# Substitutions in an antibody Fv against an Acinetobacter AHH domain-containing protein

The target is an AHH domain-containing protein from Acinetobacter, possibly a single domain of it.

Target sequence: MVWIDPFGLTCKSWLAKALDAGHTIPSDMTRPHGHHIVFKGKFEKTAYAPYVNKSKSILKKYGIDPVNDPANLMIANNGQGVHTVENAKKVSVELTKADREISSAVKCEQITVAQSKVLMRAELQIIGQKFLEVIDNGFVA

Starting Fv: VH: EVQLVQSGAEVKKPGASVKVSCKASGYTLTGDLVYWVRQAPGQGLEWIGEIETEEGYANFNEKFKSRATLTVDTSTSTAYLELSSLRSEDTAVYYCARLEDDDYWGQGTLVTVSS VL: DIQMTQSPSSLSASVGDRVTITCKASQNIDSYLAWFQQKPGKAPKGLIYSANKLDSGVPSRFSGSGSGTDFTLTISSLQPEDFATYYCQQHFEIPETFGQGTKVEIK

Predicted structure:
């Protein structure tokens, strides 16, 4: 009877995982791939480290698992310029800015902690669209 | 056993291209960065660039960006560095590396550029 | 590009000695500094990353310290297998530049 892996031991592509989470492929996209907005790799020994570490720290503060949370996924055309160190830097700057604004709004009681988590997920998607040259119309965080 | 095995030594003339391979064995190149450095005779180390092995994105030292191409063939677990428009100052040992939790280095590939 | 300057360029030491090598960055690199060991005819081997984090399988006699622009690699009790050339490397921004090396020789 068991012919389905109950623990997800089969590997799914990041594109497949993004589609399962409700992302959609725009009709004009020719080489769709699932991308992490904040890069999932550790890369602690490279120039990614300053920016990816800061970005992951912010995501974890808002309960966003950098590896598996669909809010950190985006469907985009595959290209060598997407996850460069320069783009990781831009992502970390924008996340830092969002963290300051959302944290201030919580402290001033303009939003709840629960609302802050929803807002950070939305900000992460906006940041991905801005810097990863991607449009994903189907995902709602 | 995990190893990175590089292609053999090359002798090239100025203006030619060279393609150095870096094959992982006992390990699949998925989701890691493959690091490329070189070392001219009697000199220190110079970073060329790196490529992520699943999605294929790369970062380059600007010095090499116009002449260097980094690729990965996931079906063979092999990374490649191609350097074009070779000059005598490109004579060096070229190393690939995987620098994650455990470090693995290729044995090096001597490229000699002479007329 | 960030320049990395090592001191000394070479040193002589005996087994059991405490050895200190310094590395200075031309600008602030926070803690994003690695140390490598290289023996003649061999590939480099990672020792330290992020200034003070030991790479897997590296003996505890190796340690790193520093932040900002000034960094130190210390070998607390030099062993026969530690005679090699040591390089620092910044991994704060591309290009990830190396120091010129420090050769540690047997006295």
């Amino acid at each position: 009877m068991v012919w389905i892996d109950p623990f997800g031991l089969t590997c799914k592509s990041w594109l497949a995982k993004a589609l399962d989470a409700g992302h959609t492929i725009p009709s004009d996209m020719t080489r769709p791939h699932g991308h992490h907005i904040v890069f999932k790799g550790k890369f602690e020994k490279t120039a990614y480290a300053p920016y990816v570490n800061k970005s992951k720290s912010i995501l974890k503060k808002y309960g966003i698992d950098p590896v598996n949370d669909p809010a950190n996924l985006m469907i985009a055309n595959n290209g060598q310029g997407v996850h460069t160190v320069e783009n990781a830097k831009k992502v970390s700057v924008e996340l830092t800015k969002a963290d300051r604004e959302i944290s201030s709004a919580v402290k001033c009681e303009q939003i709840t902690v629960a609302q802050s988590k929803v807002l950070m997920r939305a900000e992460l998607q906006i940041i991905g669209q801005k810097f990863l040259e991607v449009i994903d119309n189907g995902f709602v965080a | 056993e995990v190893q990175l095995v590089q292609s053999g030594a090359e002798v090239k003339k100025p203006g030619a291209s060279v393609k150095v391979s870096c094959k992982a064995s006992g390990y699949t190149l998925t989701g890691d960065l493959v690091y490329w450095v070189r070392q001219a005779p009697g000199q220190g180390l110079e970073w060329i660039g790196e490529i992520e092995t699943e999605e294929g994105y790369a970062n380059f030292n600007e010095k090499f960006k116009s002449r260097a191409t980094l690729t990965v063939d996931t079906s063979t677990s092999t990374a490649y560095l191609e350097l074009s428009s070779l000059r005598s100052e490109d004579t060096a040992v070229y190393y690939c590396a995987r620098l994650e939790d455990d470090d693995y280095w290729g044995q090096g590939t001597l490229v000699t550029v002479s007329s | 590009d960030i320049q990395m300057t090592q001191s000394p360029s070479s040193l002589s030491a005996s087994v059991g000695d405490r050895v200190t090598i310094t590395c200075k960055a031309s600008q602030n690199i926070d803690s994003y500094l690695a140390w490598f060991q290289q023996k003649p005819g061999k590939a480099p081997k990672g020792l330290i990353y992020s200034a003070n984090k030991l790479d897997s399988g590296v003996p505890s006699r190796f340690s790193g310290s520093g932040s900002g622009t000034d960094f130190t690699l210390t070998i607390s009790s030099l062993q026969p297998e530690d005679f090699a050339t040591y390089y620092c490397q910044q991994h704060f921004e591309i290009p990830e530049t190396f120091g010129q090396g420090t050769k540690v020789e047997i006295k």

The site on the target centres on a lysine-rich loop, Phe39 to Ala47, and the helix that follows from Tyr48. A second patch lies around Gly81 to Val85. Numbering is sequential along each chain and follows no antibody scheme. All structures and outcomes here are computed predictions, not measurements, and real binding may differ.

## 1. Heavy-chain E50K, E55W and Y57L with light-chain Y32K

In the starting design, heavy-chain Glu50 grazes target Thr46, Tyr48 and Val85. Heavy-chain Glu55 hydrogen-bonds to target His83, and heavy-chain Tyr57 rests on target Gln80 and His83. Light-chain Tyr32 covers target Ala49 and Pro50.

Together, the changes are predicted to decrease affinity sharply, so the starting Fv remains the working design. No reliable pose emerges to show which substitution is responsible.

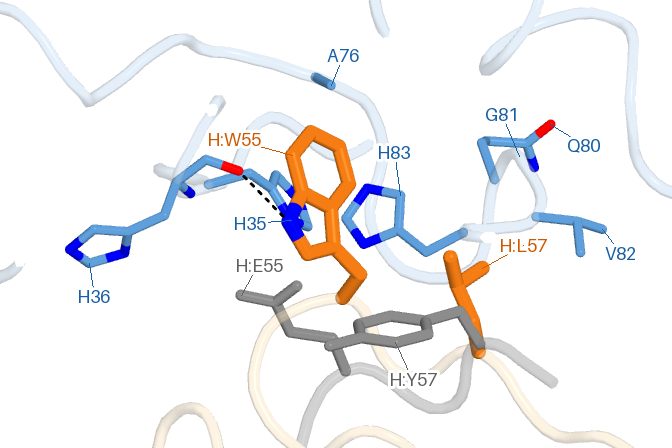
Heavy-chain E55W and Y57L near target His35, Gln80 and His83, with old side chains gray, new ones orange and target residues blue. The close-ups each come from a single predicted structure, whose polar contacts are dashed; some don't hold up in repeat predictions, and the text doesn't count them.

## 2. Light-chain Y32F

This substitution removes the hydroxyl from the CDR-L1 ring lying against target Ala49 and Pro50.

The variant is modelled as equivalent to the working design and is not kept. Phenylalanine preserves both contacts, suggesting that the hydroxyl adds little. Elsewhere, heavy-chain Glu54 loses its salt bridge to target Lys40.

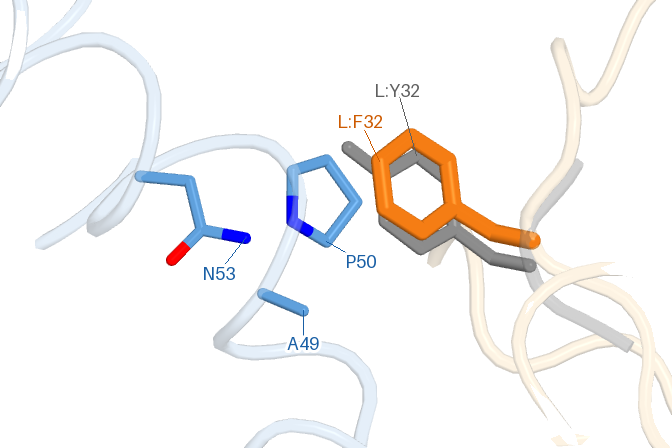
Light-chain Y32F with target Ala49, Pro50 and Asn53.

## 3. Heavy-chain Y57L and E100Y with light-chain E93F

Heavy-chain Tyr57 contacts target Gln80 and His83. Heavy-chain Glu100, in CDR-H3, lies against target Phe43 and hydrogen-bonds through its backbone to target Lys45. Light-chain Glu93 only brushes target Ala47.

All told, the variant is expected to bind far more weakly and is discarded. Without a dependable pose, the cause remains open.

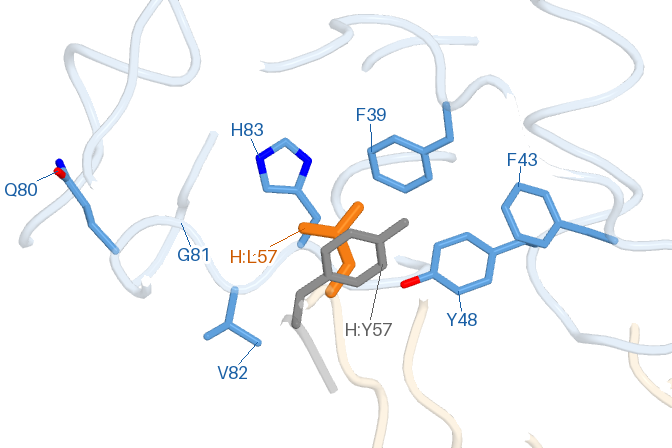
Heavy-chain Y57L with target Tyr48, Gln80 and His83.

## 4. Heavy-chain Y35E

A carboxylate replaces the ring of heavy-chain Tyr35, a CDR-H1 residue in marginal contact with target Thr46.

The computed effect on binding is neutral, and tyrosine stays. Glutamate makes the same faint contact, so the position probably contributes little in this design.

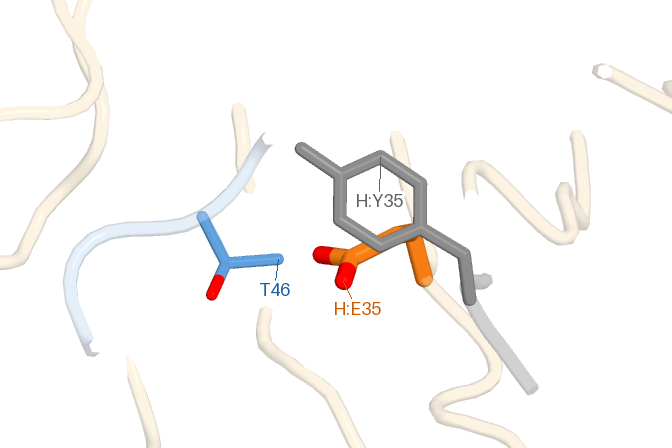
Heavy-chain Y35E beside target Thr46.

## 5. Heavy-chain G31W and A58Q with light-chain E93F

All three positions are peripheral. Heavy-chain Gly31 skims target Lys40 and Phe43, heavy-chain Ala58 just reaches target Thr84, and light-chain Glu93 brushes target Ala47.

There is reason to expect that the combination makes binding much weaker, and it is dropped. The complex cannot be modelled with confidence. Each replacement adds bulk, so crowding is one possible cause.

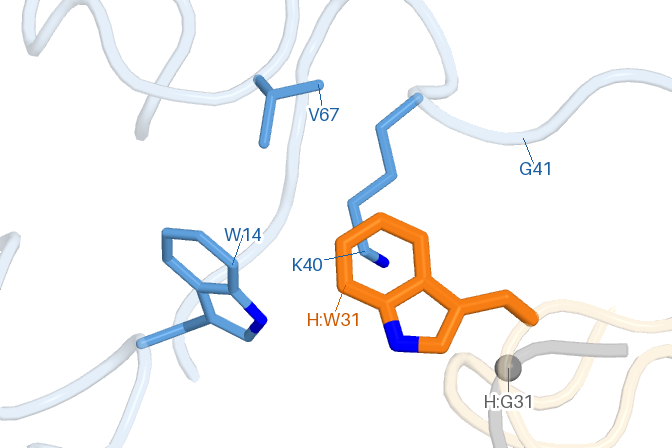
Heavy-chain G31W with target Trp14, Lys40, Gly41 and Val67.

## 6. Heavy-chain A58S with light-chain Y32N and I94V

Heavy-chain Ala58 lightly contacts target Thr84, as light-chain Ile94 does target Ala47 and Val85. Light-chain Tyr32 sits on target Ala49 and Pro50.

These changes do not appreciably alter predicted affinity and are not retained. The pose shifts: light-chain Val94 settles against target Val85, while light-chain Asn32 only grazes target Pro50. Heavy-chain Glu55 moves its hydrogen bond from target His83 to His36, and heavy-chain Glu54 gains one to target Trp14. Contacts lost at target Lys45 and Thr46 may offset the gains.

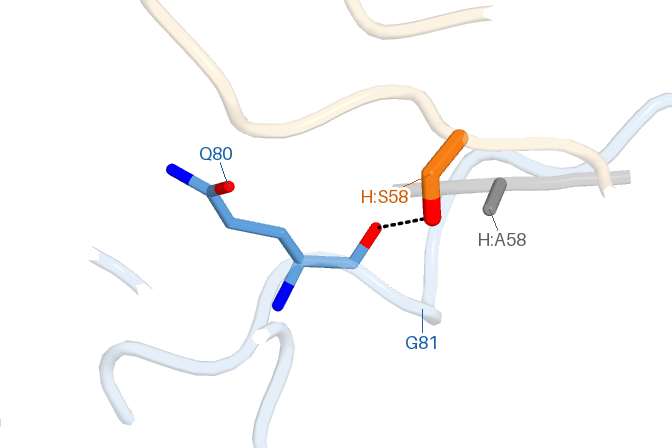
Heavy-chain A58S with target Gln80 and Gly81.

## 7. Heavy-chain Y57S

A small polar side chain replaces the CDR-H2 tyrosine resting on target Gln80 and His83.

Variant Y57S is predicted to be an improved binder and becomes the working design. Serine fits against target Gly81 and His83 and hydrogen-bonds to the latter's backbone. Its short reach probably suits a main-chain partner that the distant hydroxyl of tyrosine cannot use.

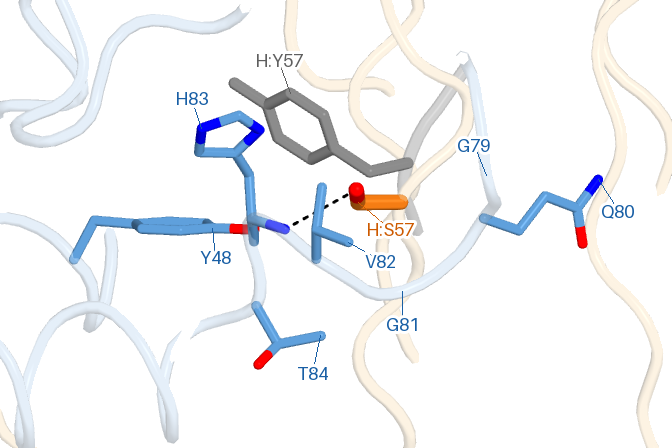
Heavy-chain Y57S beside the target segment Gly79 to Thr84.

## 8. Light-chain Y32F

With heavy-chain Ser57 in place, phenylalanine again replaces the tyrosine over target Ala49 and Pro50.

Overall, the variant is expected to bind no differently, and the working design stands. Both contacts persist, again implying that the ring supplies the packing.

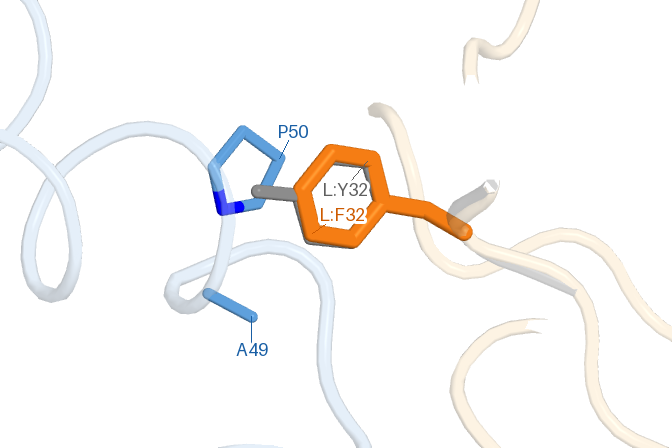
Light-chain Y32F with target Ala49 and Pro50, the old binder overlaid on the new pose.

## 9. Heavy-chain L33F and Y35F with light-chain Y32F

Heavy-chain Leu33 nestles among target Phe43, Thr46 and Tyr48, and heavy-chain Tyr35 now lies firmly against target Thr46. Light-chain Tyr32 covers target Ala49 and Pro50.

The modelled effect on binding is detrimental, so nothing is kept. Heavy-chain Phe33 contacts target Phe39 in place of Phe43, heavy-chain Phe35 only skims the target, and light-chain Glu96 loses its packing against target Thr46 and Ala47. Light-chain Phe32 keeps its contacts and is neutral alone, which points to one or both heavy-chain substitutions.

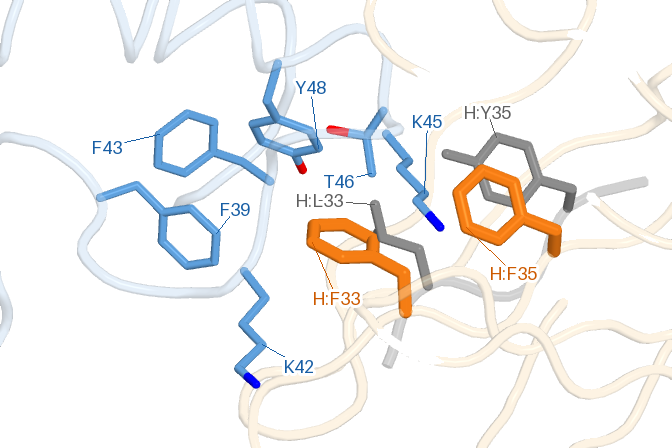
Heavy-chain L33F and Y35F with target Phe39, Phe43, Thr46 and Tyr48.

## 10. Heavy-chain D101S with light-chain Y32R, Y49F and D55P

Heavy-chain Asp101 and light-chain Asp55 form salt bridges with target Lys42 and Lys45, respectively. Light-chain Tyr49, a framework residue, leans on target Lys45, and light-chain Tyr32 on target Ala49 and Pro50.

These substitutions can be expected to make binding weaker and are set aside. Both salt bridges disappear, and light-chain Phe92 parts from target Pro50. Light-chain Arg32 retains only target Pro50, while light-chain Phe49 contacts target Glu44 and Lys45. Removing two acids and adding a base plausibly suits this lysine-rich loop poorly.

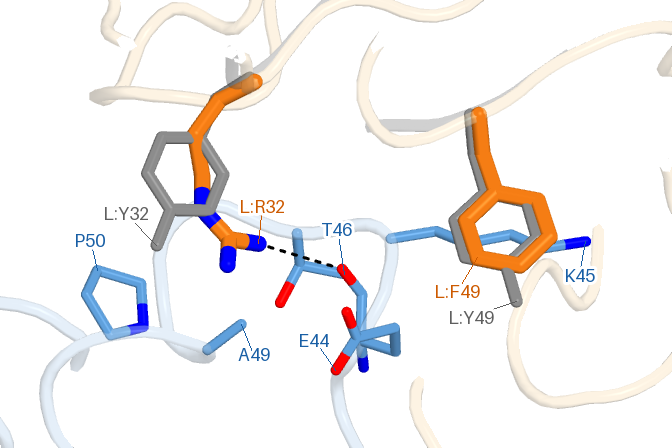
Light-chain Y32R and Y49F with target Glu44, Lys45 and Pro50, the old binder overlaid on the new pose.

## 11. Heavy-chain E50H with light-chain D55E and H91Y

Heavy-chain Glu50 grazes target Thr46, Tyr48 and Val85, and light-chain Asp55 pairs with target Lys45. Light-chain His91, in CDR-L3, contacts target Lys45 and Thr46, hydrogen-bonding to the latter's backbone.

The changes increase predicted affinity, and all three enter the working design. Heavy-chain His50 lies against target Tyr48, and light-chain Glu55 keeps the salt bridge. Light-chain Tyr91 spans target Glu44 to Thr46 and bonds to the backbone of that glutamate. The backbones of heavy-chain Leu99 and Asp101 gain hydrogen bonds to target Lys45, although heavy-chain Asp101 and Asp103 lose their salt bridges. Broader ring packing may explain the gain, but no substitution is isolated.

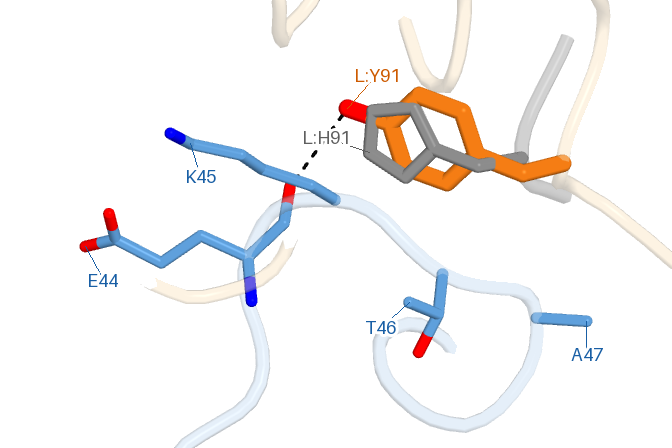
Light-chain H91Y along target Glu44 to Ala47.

## 12. Heavy-chain S57P and N59Y with light-chain Y91F and F92Y

Heavy-chain Ser57 and Asn59 hydrogen-bond to the target backbone at His83 and Val85, respectively, and light-chain Tyr91 does so at target Glu44. Light-chain Phe92 rests on target Pro50 and bonds through its own backbone to target Tyr51.

The variant is modelled as a severely compromised binder and is rejected. No trustworthy pose results. Losing several hydrogen-bonding groups at once is a plausible cause.

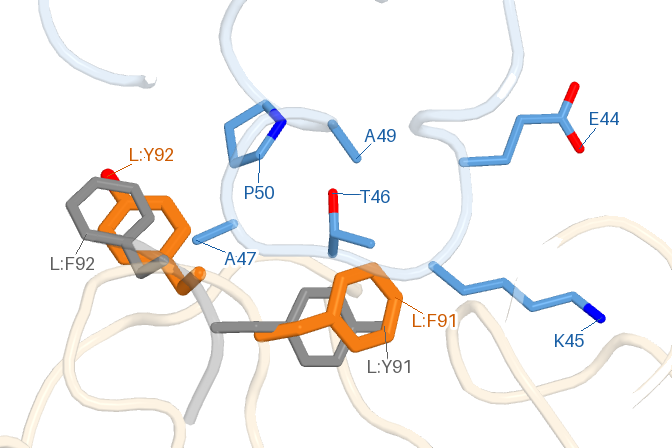
Light-chain Y91F and F92Y with target Glu44, Thr46 and Pro50.

## 13. Heavy-chain N59R

Heavy-chain Asn59, in CDR-H2, hydrogen-bonds to target Tyr48 and the backbone of target Val85 while lying against target Thr84 and Val85.

All told, the N59R variant is predicted to bind far more weakly, so asparagine stays. The pose is uncertain, but a long, charged arginine probably cannot reproduce the close bonding of the compact amide.

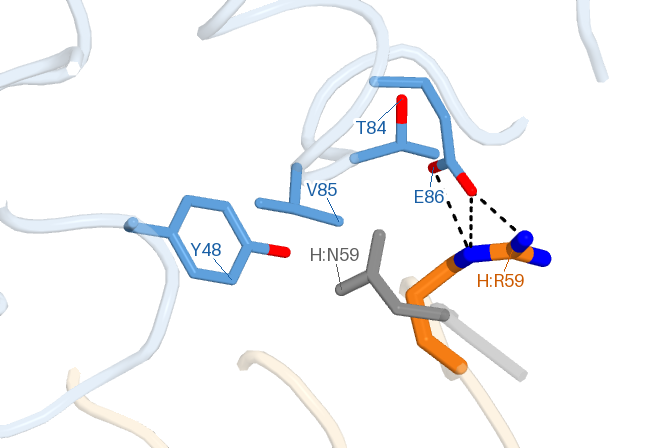
Heavy-chain N59R with target Tyr48, Thr84, Val85 and Glu86.

## 14. Heavy-chain G31Q, V34D and T53H with light-chain Y32F

None of the three heavy-chain residues touches the target consistently. Light-chain Tyr32 covers target Ala49 and Pro50.

The predicted effect on binding is favorable, and all four substitutions are carried forward. The new heavy-chain residues also lack stable contacts, and light-chain Phe32 packs as tyrosine does. Heavy-chain Glu100 and light-chain Glu55 gain packing against target Glu44 and Lys45, respectively. Meanwhile, heavy-chain Leu33 leaves target Thr46, and heavy-chain Asp101 loses its bond to target Lys45. These contacts do not clearly explain the gain, which may be indirect.

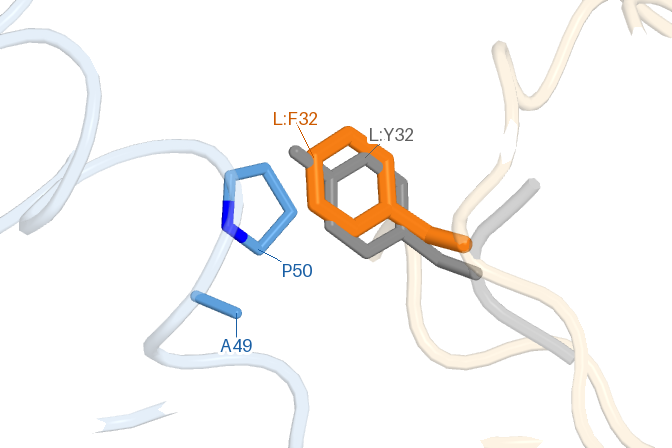
Light-chain Y32F with target Ala49 and Pro50.

## 15. Heavy-chain L33Y and E54Y with light-chain F32V and Y91T

Heavy-chain Leu33 contacts target Phe43 and Tyr48, and heavy-chain Glu54 pairs with target Lys40. Light-chain Phe32 covers target Ala49 and Pro50, while light-chain Tyr91 lines target Glu44 to Thr46.

There is reason to expect much weaker binding, and the variant is dropped. It yields no reliable pose. Removing two packing rings and a salt bridge while enlarging a central residue offers several possible causes.

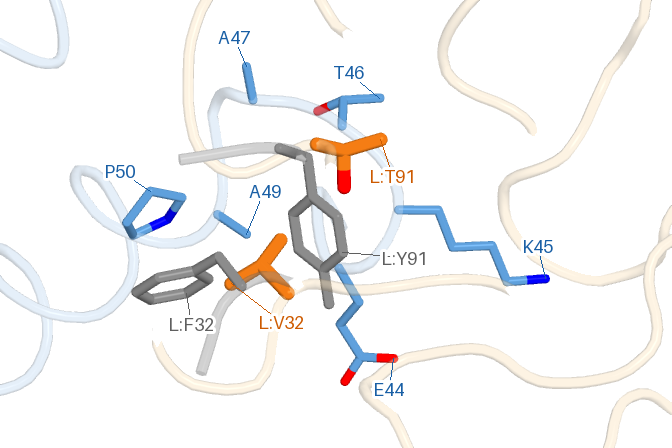
Light-chain Y91T and F32V with target Glu44 to Ala47, Ala49 and Pro50.

## 16. Light-chain E96H

Light-chain Glu96, in CDR-L3, sits against target Ala47 and hydrogen-bonds to its backbone.

The E96H change greatly decreases computed affinity, so glutamate stays. Histidine makes no lasting target contact, and the pose shifts. The heavy chain gains packing at target His35 and His83 but loses some at target Phe39, Glu44 and Thr46. The carboxylate probably helps position the loop by accepting a backbone hydrogen bond.

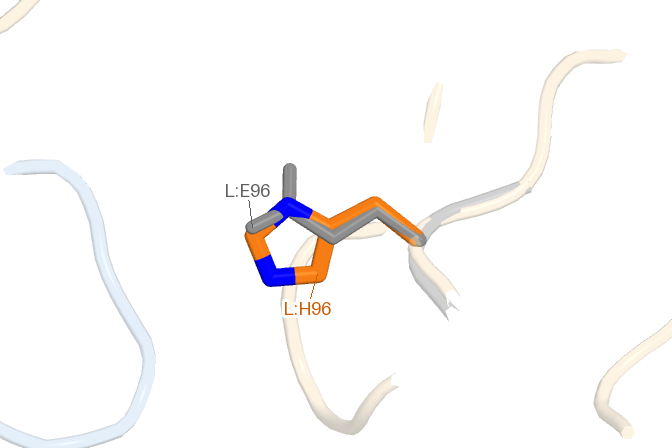
Light-chain E96H, with the old binder overlaid on the new pose.

## 17. Heavy-chain E52D and S57Y with light-chain F32Y

Heavy-chain Glu52 leans on target Phe39. Heavy-chain Ser57 contacts target Gly81, His83 and Thr84, and light-chain Phe32 covers target Ala49 and Pro50.

The variant is predicted to be a poorer binder and is not kept. The shorter heavy-chain Asp52 loses stable contact. Heavy-chain Tyr57 hydrogen-bonds to target Asn78 instead of the target His83 backbone, while light-chain Tyr32 preserves the existing packing. Either heavy-chain substitution could account for the decline.

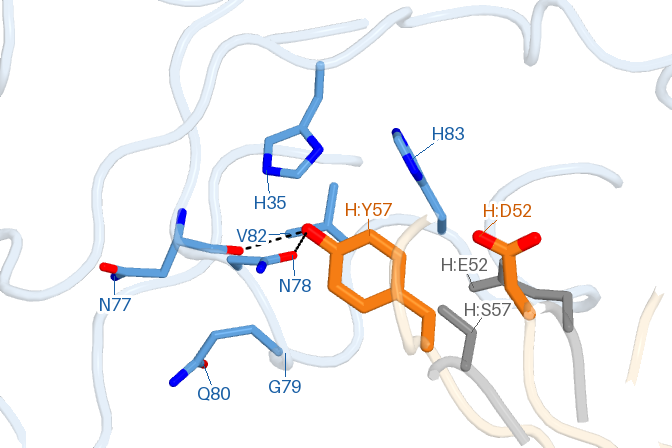
Heavy-chain S57Y and E52D with target Asn78, Gln80 and His83.

## The resulting design and what the target favors

The best design is variant 14, which is predicted to bind far better than the starting Fv and has a confidently modelled interface. It carries heavy-chain G31Q, V34D, E50H, T53H and Y57S with light-chain Y32F, D55E and H91Y.

Final Fv: VH: EVQLVQSGAEVKKPGASVKVSCKASGYTLTQDLDYWVRQAPGQGLEWIGHIEHEEGSANFNEKFKSRATLTVDTSTSTAYLELSSLRSEDTAVYYCARLEDDDYWGQGTLVTVSS VL: DIQMTQSPSSLSASVGDRVTITCKASQNIDSFLAWFQQKPGKAPKGLIYSANKLESGVPSRFSGSGSGTDFTLTISSLQPEDFATYYCQQYFEIPETFGQGTKVEIK

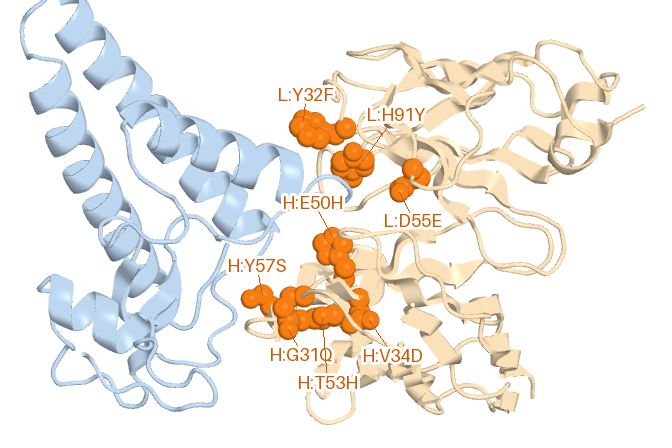
The final complex, with the target pale blue, the binder pale orange and side chains that differ from the start as orange spheres.

The predictions favor polar side chains sized to hydrogen-bond with the target backbone. Single substitutions give the clearest support: heavy-chain Ser57 for target His83, heavy-chain Asn59 for target Val85, and light-chain Glu96 for target Ala47.

Combined substitutions suggest further preferences, with less certainty. Target Phe43 and Tyr48 appear to suit leucine at heavy-chain 33, with histidine at heavy-chain 50 adding packing. Target Glu44 to Thr46 accommodate tyrosine at light-chain 91. Acids at heavy-chain 54 and light-chain 55 complement target Lys40 and Lys45, although not every starting salt bridge is needed. Light-chain 32 accepts tyrosine or phenylalanine about equally.

The predictions argue most directly against arginine at heavy-chain 59 and histidine at light-chain 96. More tentatively, they disfavor aromatic bulk at heavy-chain 33 and stripping away the acids that face the lysine-rich loop.